# Substitutions in a nanobody modelled against BadM

The starting design is a nanobody (VHH) with no reliable placement on its target, the putative HTH-type transcriptional regulator BadM from Alphaproteobacteria. All structures and binding effects described here are computed, and none has been measured.

Target sequence: MKLQKATRCALFAVLELAADPARQLSANEIAEKFGISTNHLAKVLRSLGRVGLVEAVRGAGGGYRFSGNARRTTLLDVIQLFETIDPIAQGEREDGDDTPEGQGLCRVLTEIEDTARATFASISLDTMLKLVSRYR

Starting design: EVQLVESGGRLVRTGGSLRLSCAASGSTSRVFLMGWFRQAPGKEREVVALIQNIVDDTWHADFVKGRFTISRDNAKNTVYLQMNSLKPEDTAVYYCAARAVGGGHDYWGQGTQVTVSS

Residues are numbered sequentially along each chain, without an antibody numbering scheme. Each design is made from, and compared with, the best one so far, called the incumbent. Substitutions are always in the binder.

## 1. Ser29 to Arg

Ser29, in CDR1, has no assignable contacts in the starting design. Changing it to Arg is predicted to stabilize the complex, and this design becomes the incumbent. Arg29 hydrogen-bonds to the backbone of target Gly49, probably because its long side chain reaches a carbonyl that serine cannot.

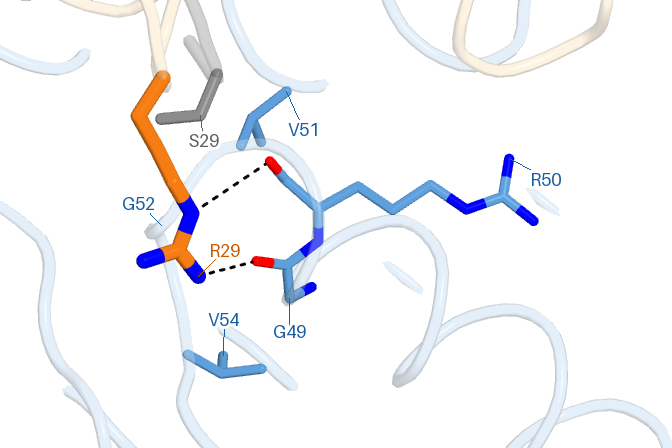
Ser29 to Arg near target Gly49 and Gly52, with the old side chain gray, the new one orange and target residues blue. Only one of the repeated predictions is pictured each time, with dashes for its possible hydrogen bonds; the text follows the consensus of the predictions, so the two can differ.

## 2. Phe32 to Gln and Gly102 to Tyr

Phe32 in CDR1 rests against target Gln80 and Leu81, while the backbone of Gly102 in CDR3 hydrogen-bonds to target Asp77. The pair is predicted to destabilize the complex greatly, so the incumbent stays. The binder has no dependable placement. Lost aromatic packing or crowding by tyrosine could be responsible.

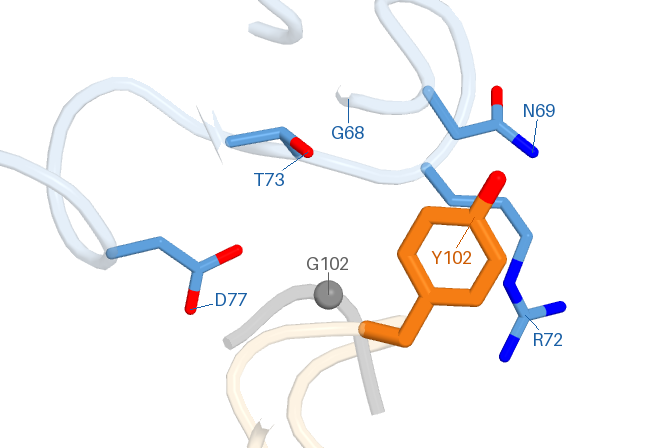
Gly102 to Tyr, laid onto the earlier design's pose, near target Arg72, Thr73 and Asp77.

## 3. Gln52 to Asn and Gly103 to Ala

In CDR2, Gln52 hydrogen-bonds to the backbone of target Leu81 and lies against target Ile85. Gly103 in CDR3 has no consistent partner. These substitutions are predicted to stabilize the complex, and both carry forward.

The shorter Asn52 keeps the same contacts, Ala103 grazes target Arg72, and binder Arg30 loses its packing against target Gly52. Both new residues are less flexible, which may help, but their effects cannot be separated.

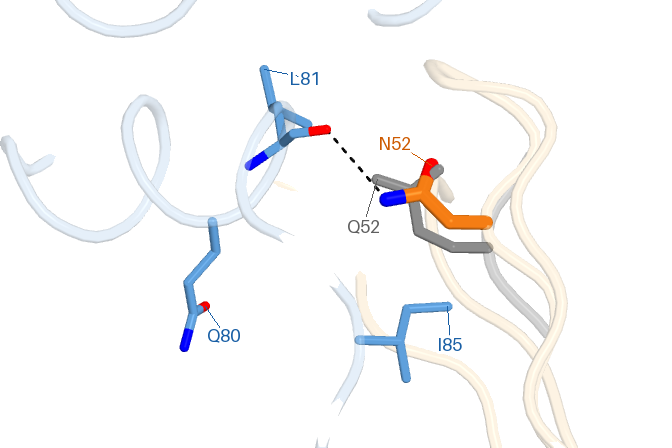
Gln52 to Asn beside target Gln80, Leu81 and Ile85.

## 4. Asn52 to Asp and Val101 to Leu

Asn52 bonds to the backbone of target Leu81, and Val101 in CDR3 nestles among target Val51, Leu53, Asp77 and Leu81. A large destabilization is predicted, and neither substitution is kept.

No reliable pose remains. Aspartate lacks asparagine's ability to donate a side-chain hydrogen bond, and leucine may fit poorly in valine's mostly nonpolar niche.

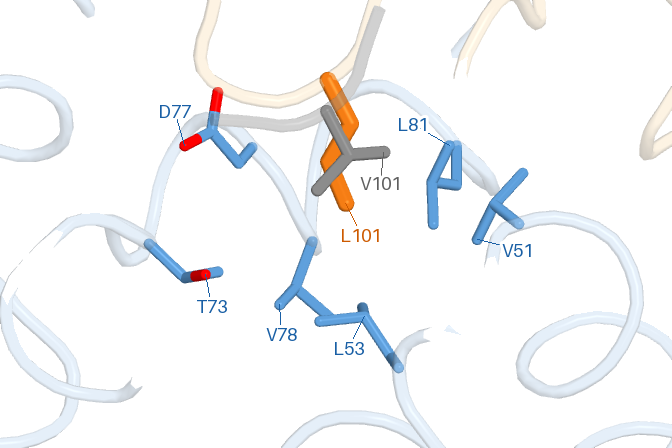
Val101 to Leu among target Val51, Leu53, Asp77 and Leu81.

## 5. Arg29 to Ile, Phe32 to Leu and Leu50 to Met

Arg29 engages target Gly49 and Gly52, Phe32 covers target Gln80 and Leu81, and Leu50 in CDR2 meets target Ile85 and Pro87. The incumbent holds, as this combination is predicted to destabilize the complex severely.

The binder's position becomes uncertain. Isoleucine cannot supply arginine's hydrogen bond and leucine lacks a flat ring, though any of the three changes could contribute.

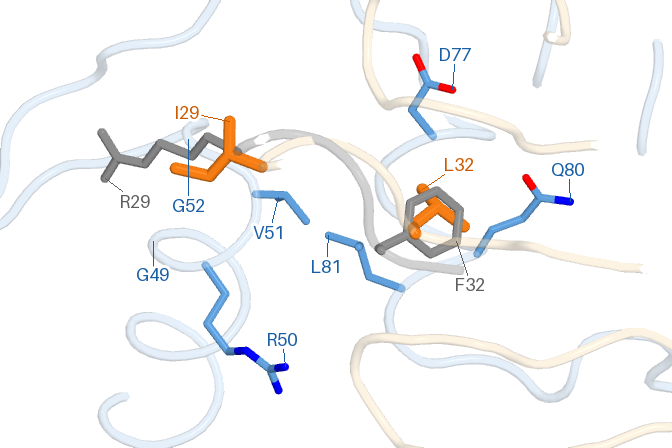
Phe32 to Leu and Arg29 to Ile, with target Gly49, Gly52, Gln80 and Leu81.

## 6. Asn52 to His and Asn53 to Phe

Asn52 bonds to the backbone of target Leu81, while its CDR2 neighbor Asn53 uses its own backbone to bond to target Arg50. The prediction is a more stable complex, making this the new incumbent.

His52 bonds to the backbone of target Gln80 and lies against Leu81 and Ile85, so a polar ring may suit this spot. Phe53 only brushes target Arg50. Packing is lost between binder Leu33, Leu50 and Ile54 and target Ile85, Pro87 and Ser47, respectively, so the contacts alone do not explain the gain.

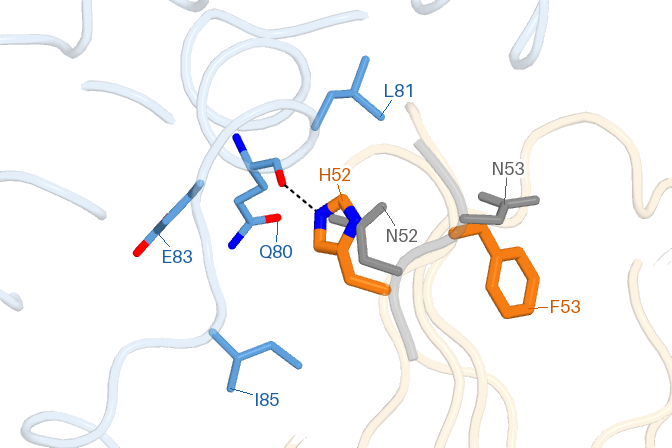
Asn52 to His and Asn53 to Phe, with target Gln80, Leu81 and Ile85.

## 7. Arg30 to Tyr and Gly102 to Ile

Arg30 in CDR1 skims target Val51, Gly52, Leu53, Ser67 and Gly68. The Gly102 backbone bonds to target Arg72 and Asp77. Together the substitutions are predicted to destabilize the complex sharply, and they are dropped.

The design cannot be placed with confidence. A branched side chain may not fit where the backbone approaches the target so closely, although Tyr30 could also be at fault.

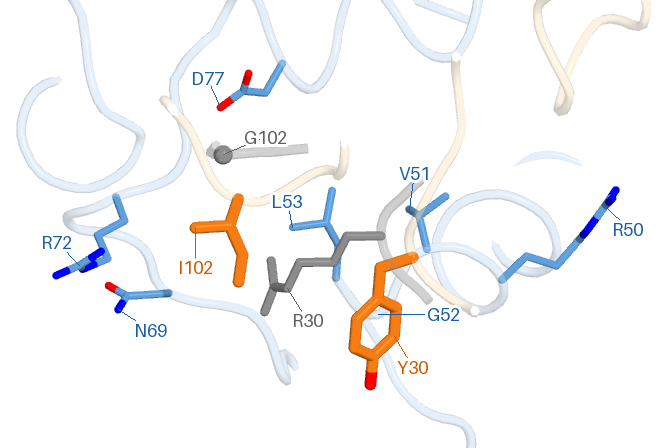
Arg30 to Tyr and Gly102 to Ile near target Val51, Arg72 and Asp77.

## 8. Arg29 to Lys and Phe32 to Leu

Arg29 bonds to the backbone of target Gly49, and Phe32 lies over target Gln80 and Leu81. The computed complex is far less stable, leaving the incumbent in place.

No trustworthy pose emerges. Positive charge and hydrophobicity are both conserved, which suggests that shape matters at one or both positions.

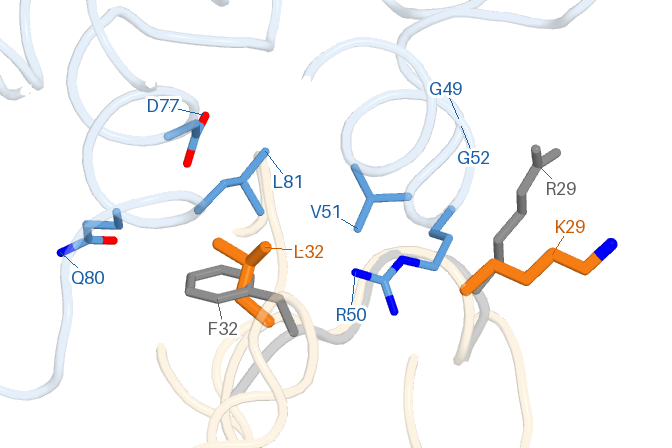
Phe32 to Leu and Arg29 to Lys, laid onto the earlier design's pose, near target Gly49, Gln80 and Leu81.

## 9. Thr58 to Trp

Thr58 in CDR2 makes only glancing contact with target Ile85. Predicted stability is essentially unchanged, and the incumbent retains threonine. Tryptophan touches Ile85 just as lightly, so its extra surface apparently goes unused.

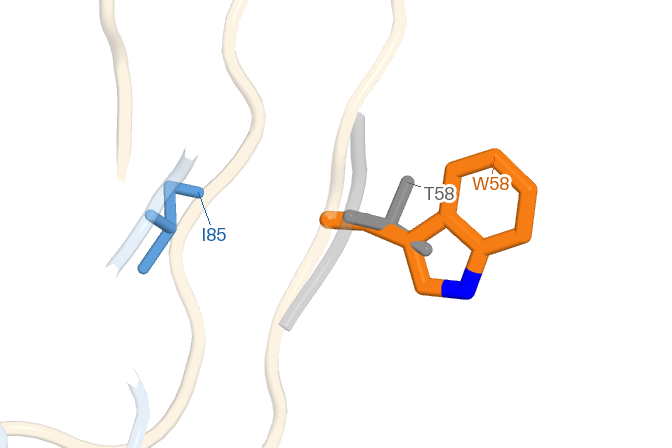
Thr58 to Trp beside target Ile85.

## 10. Arg29 to Tyr

Arg29 bonds to the backbone of target Gly49 and leans on Gly52. Tyrosine is predicted to destabilize the complex, so arginine stays.

The ring rests against target Val51 and Gly52, and binder Leu33 and Trp59 gain contacts with target Ile85 and Ala89, respectively. The Gly49 hydrogen bond is gone, however, and the added packing seems not to repay its loss.

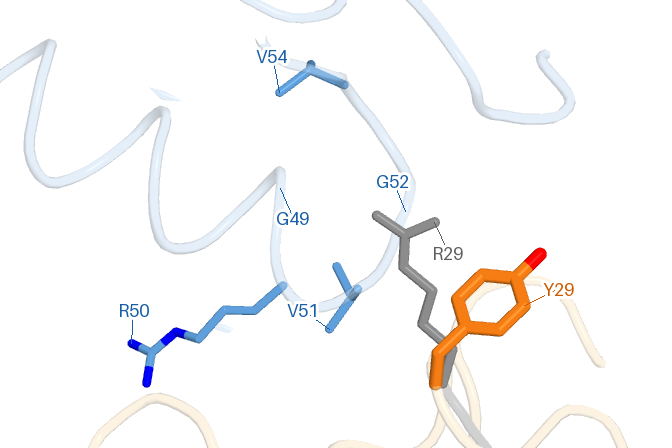
Arg29 to Tyr near target Gly49, Val51 and Gly52.

## 11. Arg29 to Leu and Phe32 to Met

In the incumbent, Arg29 meets target Gly49 and Gly52, and Phe32 meets target Gln80 and Leu81. This pair is predicted to destabilize the complex greatly and is set aside.

The pose is again unresolved. Every design that replaces Phe32 fares this way, hinting that its ring matters, but each also changes something else.

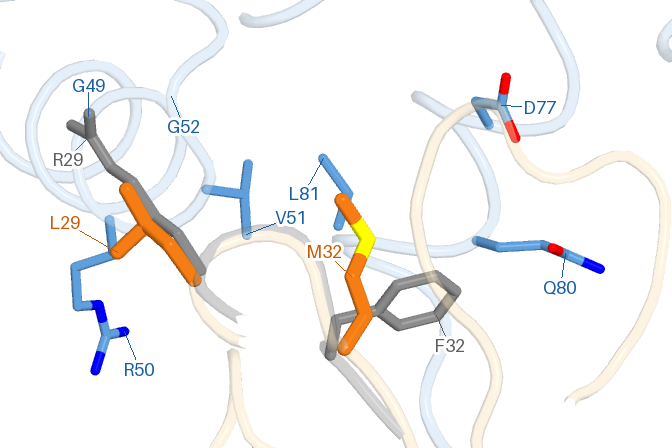
Phe32 to Met and Arg29 to Leu, laid onto the earlier design's pose, near target Gly49, Gln80 and Leu81.

## 12. Arg30 to Tyr and Ala100 to Thr

Arg30 lightly touches the target around Val51 and Ser67, and Ala100 in CDR3 grazes target Asp77. Strong destabilization is predicted, and the incumbent stands.

The binder has no convincing placement, which such light contacts do not explain. Tyr30 is shared with design 7 and is therefore suspect, but it is never tested alone.

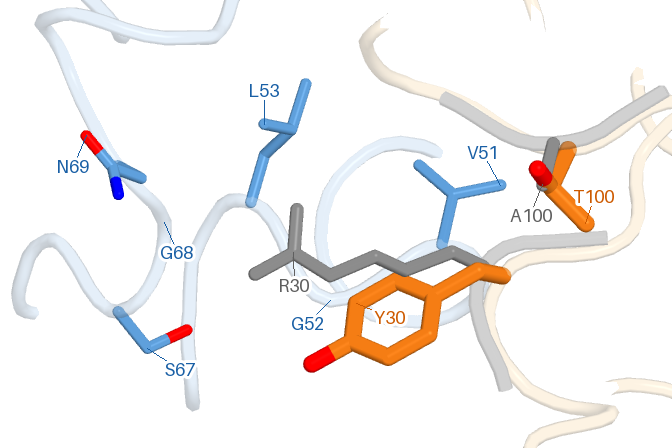
Arg30 to Tyr and Ala100 to Thr, with target Val51, Leu53 and Ser67.

## 13. Ala103 to Glu

Ala103 in CDR3 just reaches target Arg72. Glutamate is predicted to destabilize the complex and is not adopted. It forms no salt bridge with that arginine, nor any other lasting target contact. A nearby opposite charge does not guarantee pairing, and the contacts leave the penalty largely unexplained.

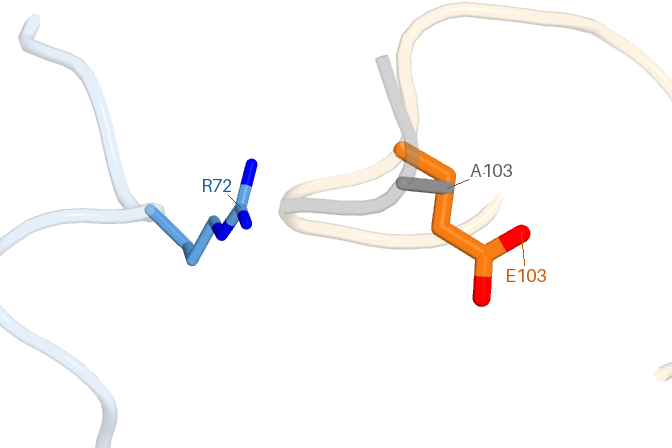
Ala103 to Glu near target Arg72.

## 14. Arg30 to Ser, Ile54 to Gln and Gly102 to Ala

Arg30 skims the target around Val51. Ile54 in CDR2 lies against target Arg50, Val51 and Leu81, with its backbone bonded to Arg50, and the Gly102 backbone bonds to target Arg72 and Asp77. The three substitutions are predicted to stabilize the complex, and all enter the incumbent.

Ser30 only brushes Val51. Gln54 hydrogen-bonds to Arg50 while still meeting Val51 and Leu81. Ala102 keeps its backbone bonds and adds packing against target Arg72 and Thr73, and binder Asp57 gains contact with target Thr84. Alanine's methyl may fill a small gap, but the credit belongs to the set.

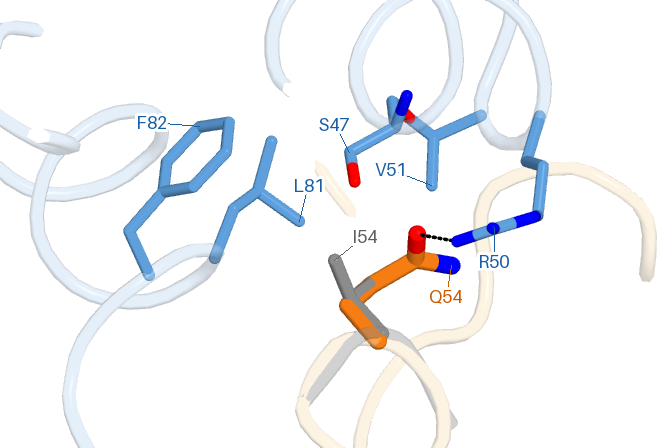
Ile54 to Gln among target Arg50, Val51 and Leu81.

## 15. Ser30 to Asp

Ser30 has only a faint contact with target Val51. This single substitution is predicted to destabilize the complex severely, so serine remains. Asp30 sits more closely against Val51, where its carboxylate probably sheds water without gaining a polar partner.

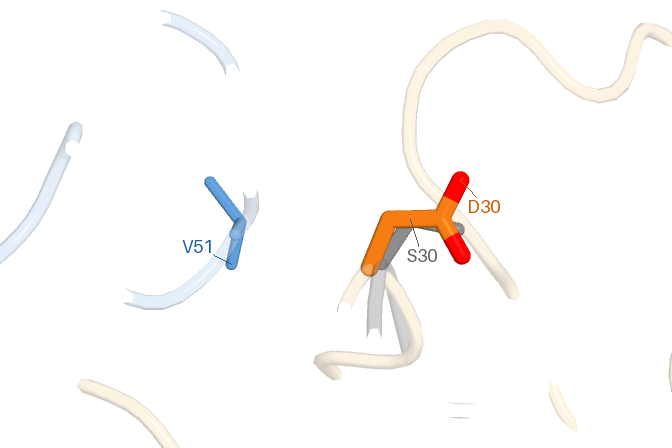
Ser30 to Asp beside target Val51.

## 16. Gln54 to Ile, Val101 to Ile and Ala102 to Gly

Gln54 bonds to target Arg50, Val101 sits among target Val51, Leu53, Asp77 and Leu81, and Ala102 rests against target Arg72 and Thr73. The predicted complex is about as stable as before, and the incumbent is retained.

Ile101 keeps valine's partners. Ile54 contacts Arg50 without the hydrogen bond, and Gly102 keeps only its backbone bonds. Binder His52 and Phe53 gain hydrogen bonds to target Leu81 and Arg50, respectively, while binder Asp57 loses target Thr84 and the binder's own Arg72 approaches the like-charged target Arg50. Gains and losses plausibly cancel.

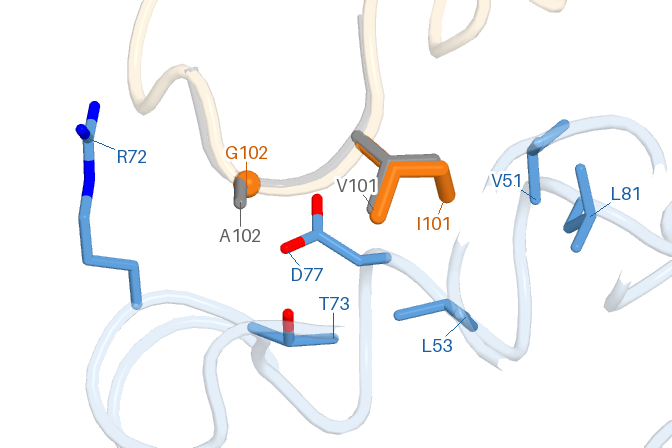
Val101 to Ile and Ala102 to Gly, with target Val51, Arg72, Asp77 and Leu81.

## What this target wants from a binder

Design 14 is the best overall, with a complex predicted to be far more stable than the starting one and a confidently modelled interface.

Final design: EVQLVESGGRLVRTGGSLRLSCAASGSTRSVFLMGWFRQAPGKEREVVALIHFQVDDTWHADFVKGRFTISRDNAKNTVYLQMNSLKPEDTAVYYCAARAVAAGHDYWGQGTQVTVSS

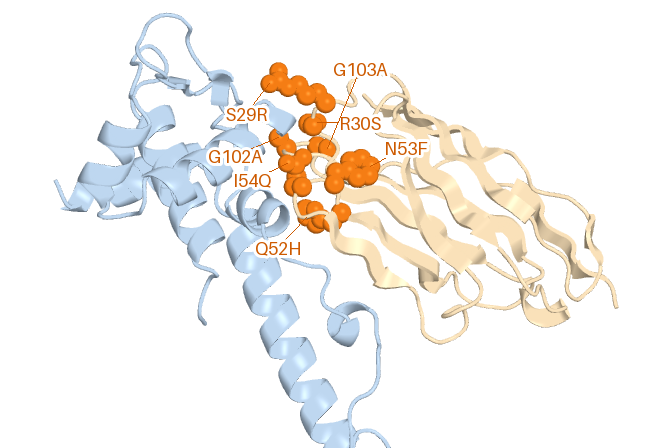
The whole final complex, with the target pale blue, the binder pale orange and side chains that differ from the start as orange spheres.

The predictions favor covering the target's nonpolar Val51, Leu53, Leu81 and Ile85. On the binder, that means retaining aromatic Phe32, aliphatic Leu33 and Leu50, and a beta-branched residue at 101. Binder Val55, Asp57 and Trp59 extend the interface along the target from Phe82 to Glu92. Framework Lys65 forms a salt bridge with that glutamate, although binder Asp62 puts a like charge nearby. The contributions of these outer residues are untested.

The predictions also favor well-placed hydrogen bonds: binder Arg29 and His52 to the target backbone at Gly49 and Gln80, Gln54 to target Arg50, and the backbone of a small residue at 102 to target Arg72 and Asp77. Isoleucine at 54 appears tolerable too.

They disfavor acidic residues at binder positions 30 and 103, and tyrosine in place of Arg29. With less certainty, because the substitutions come in combinations, they also argue against replacing Phe32, or placing tyrosine at 30, aspartate at 52, leucine at 101 or anything bulky at 102.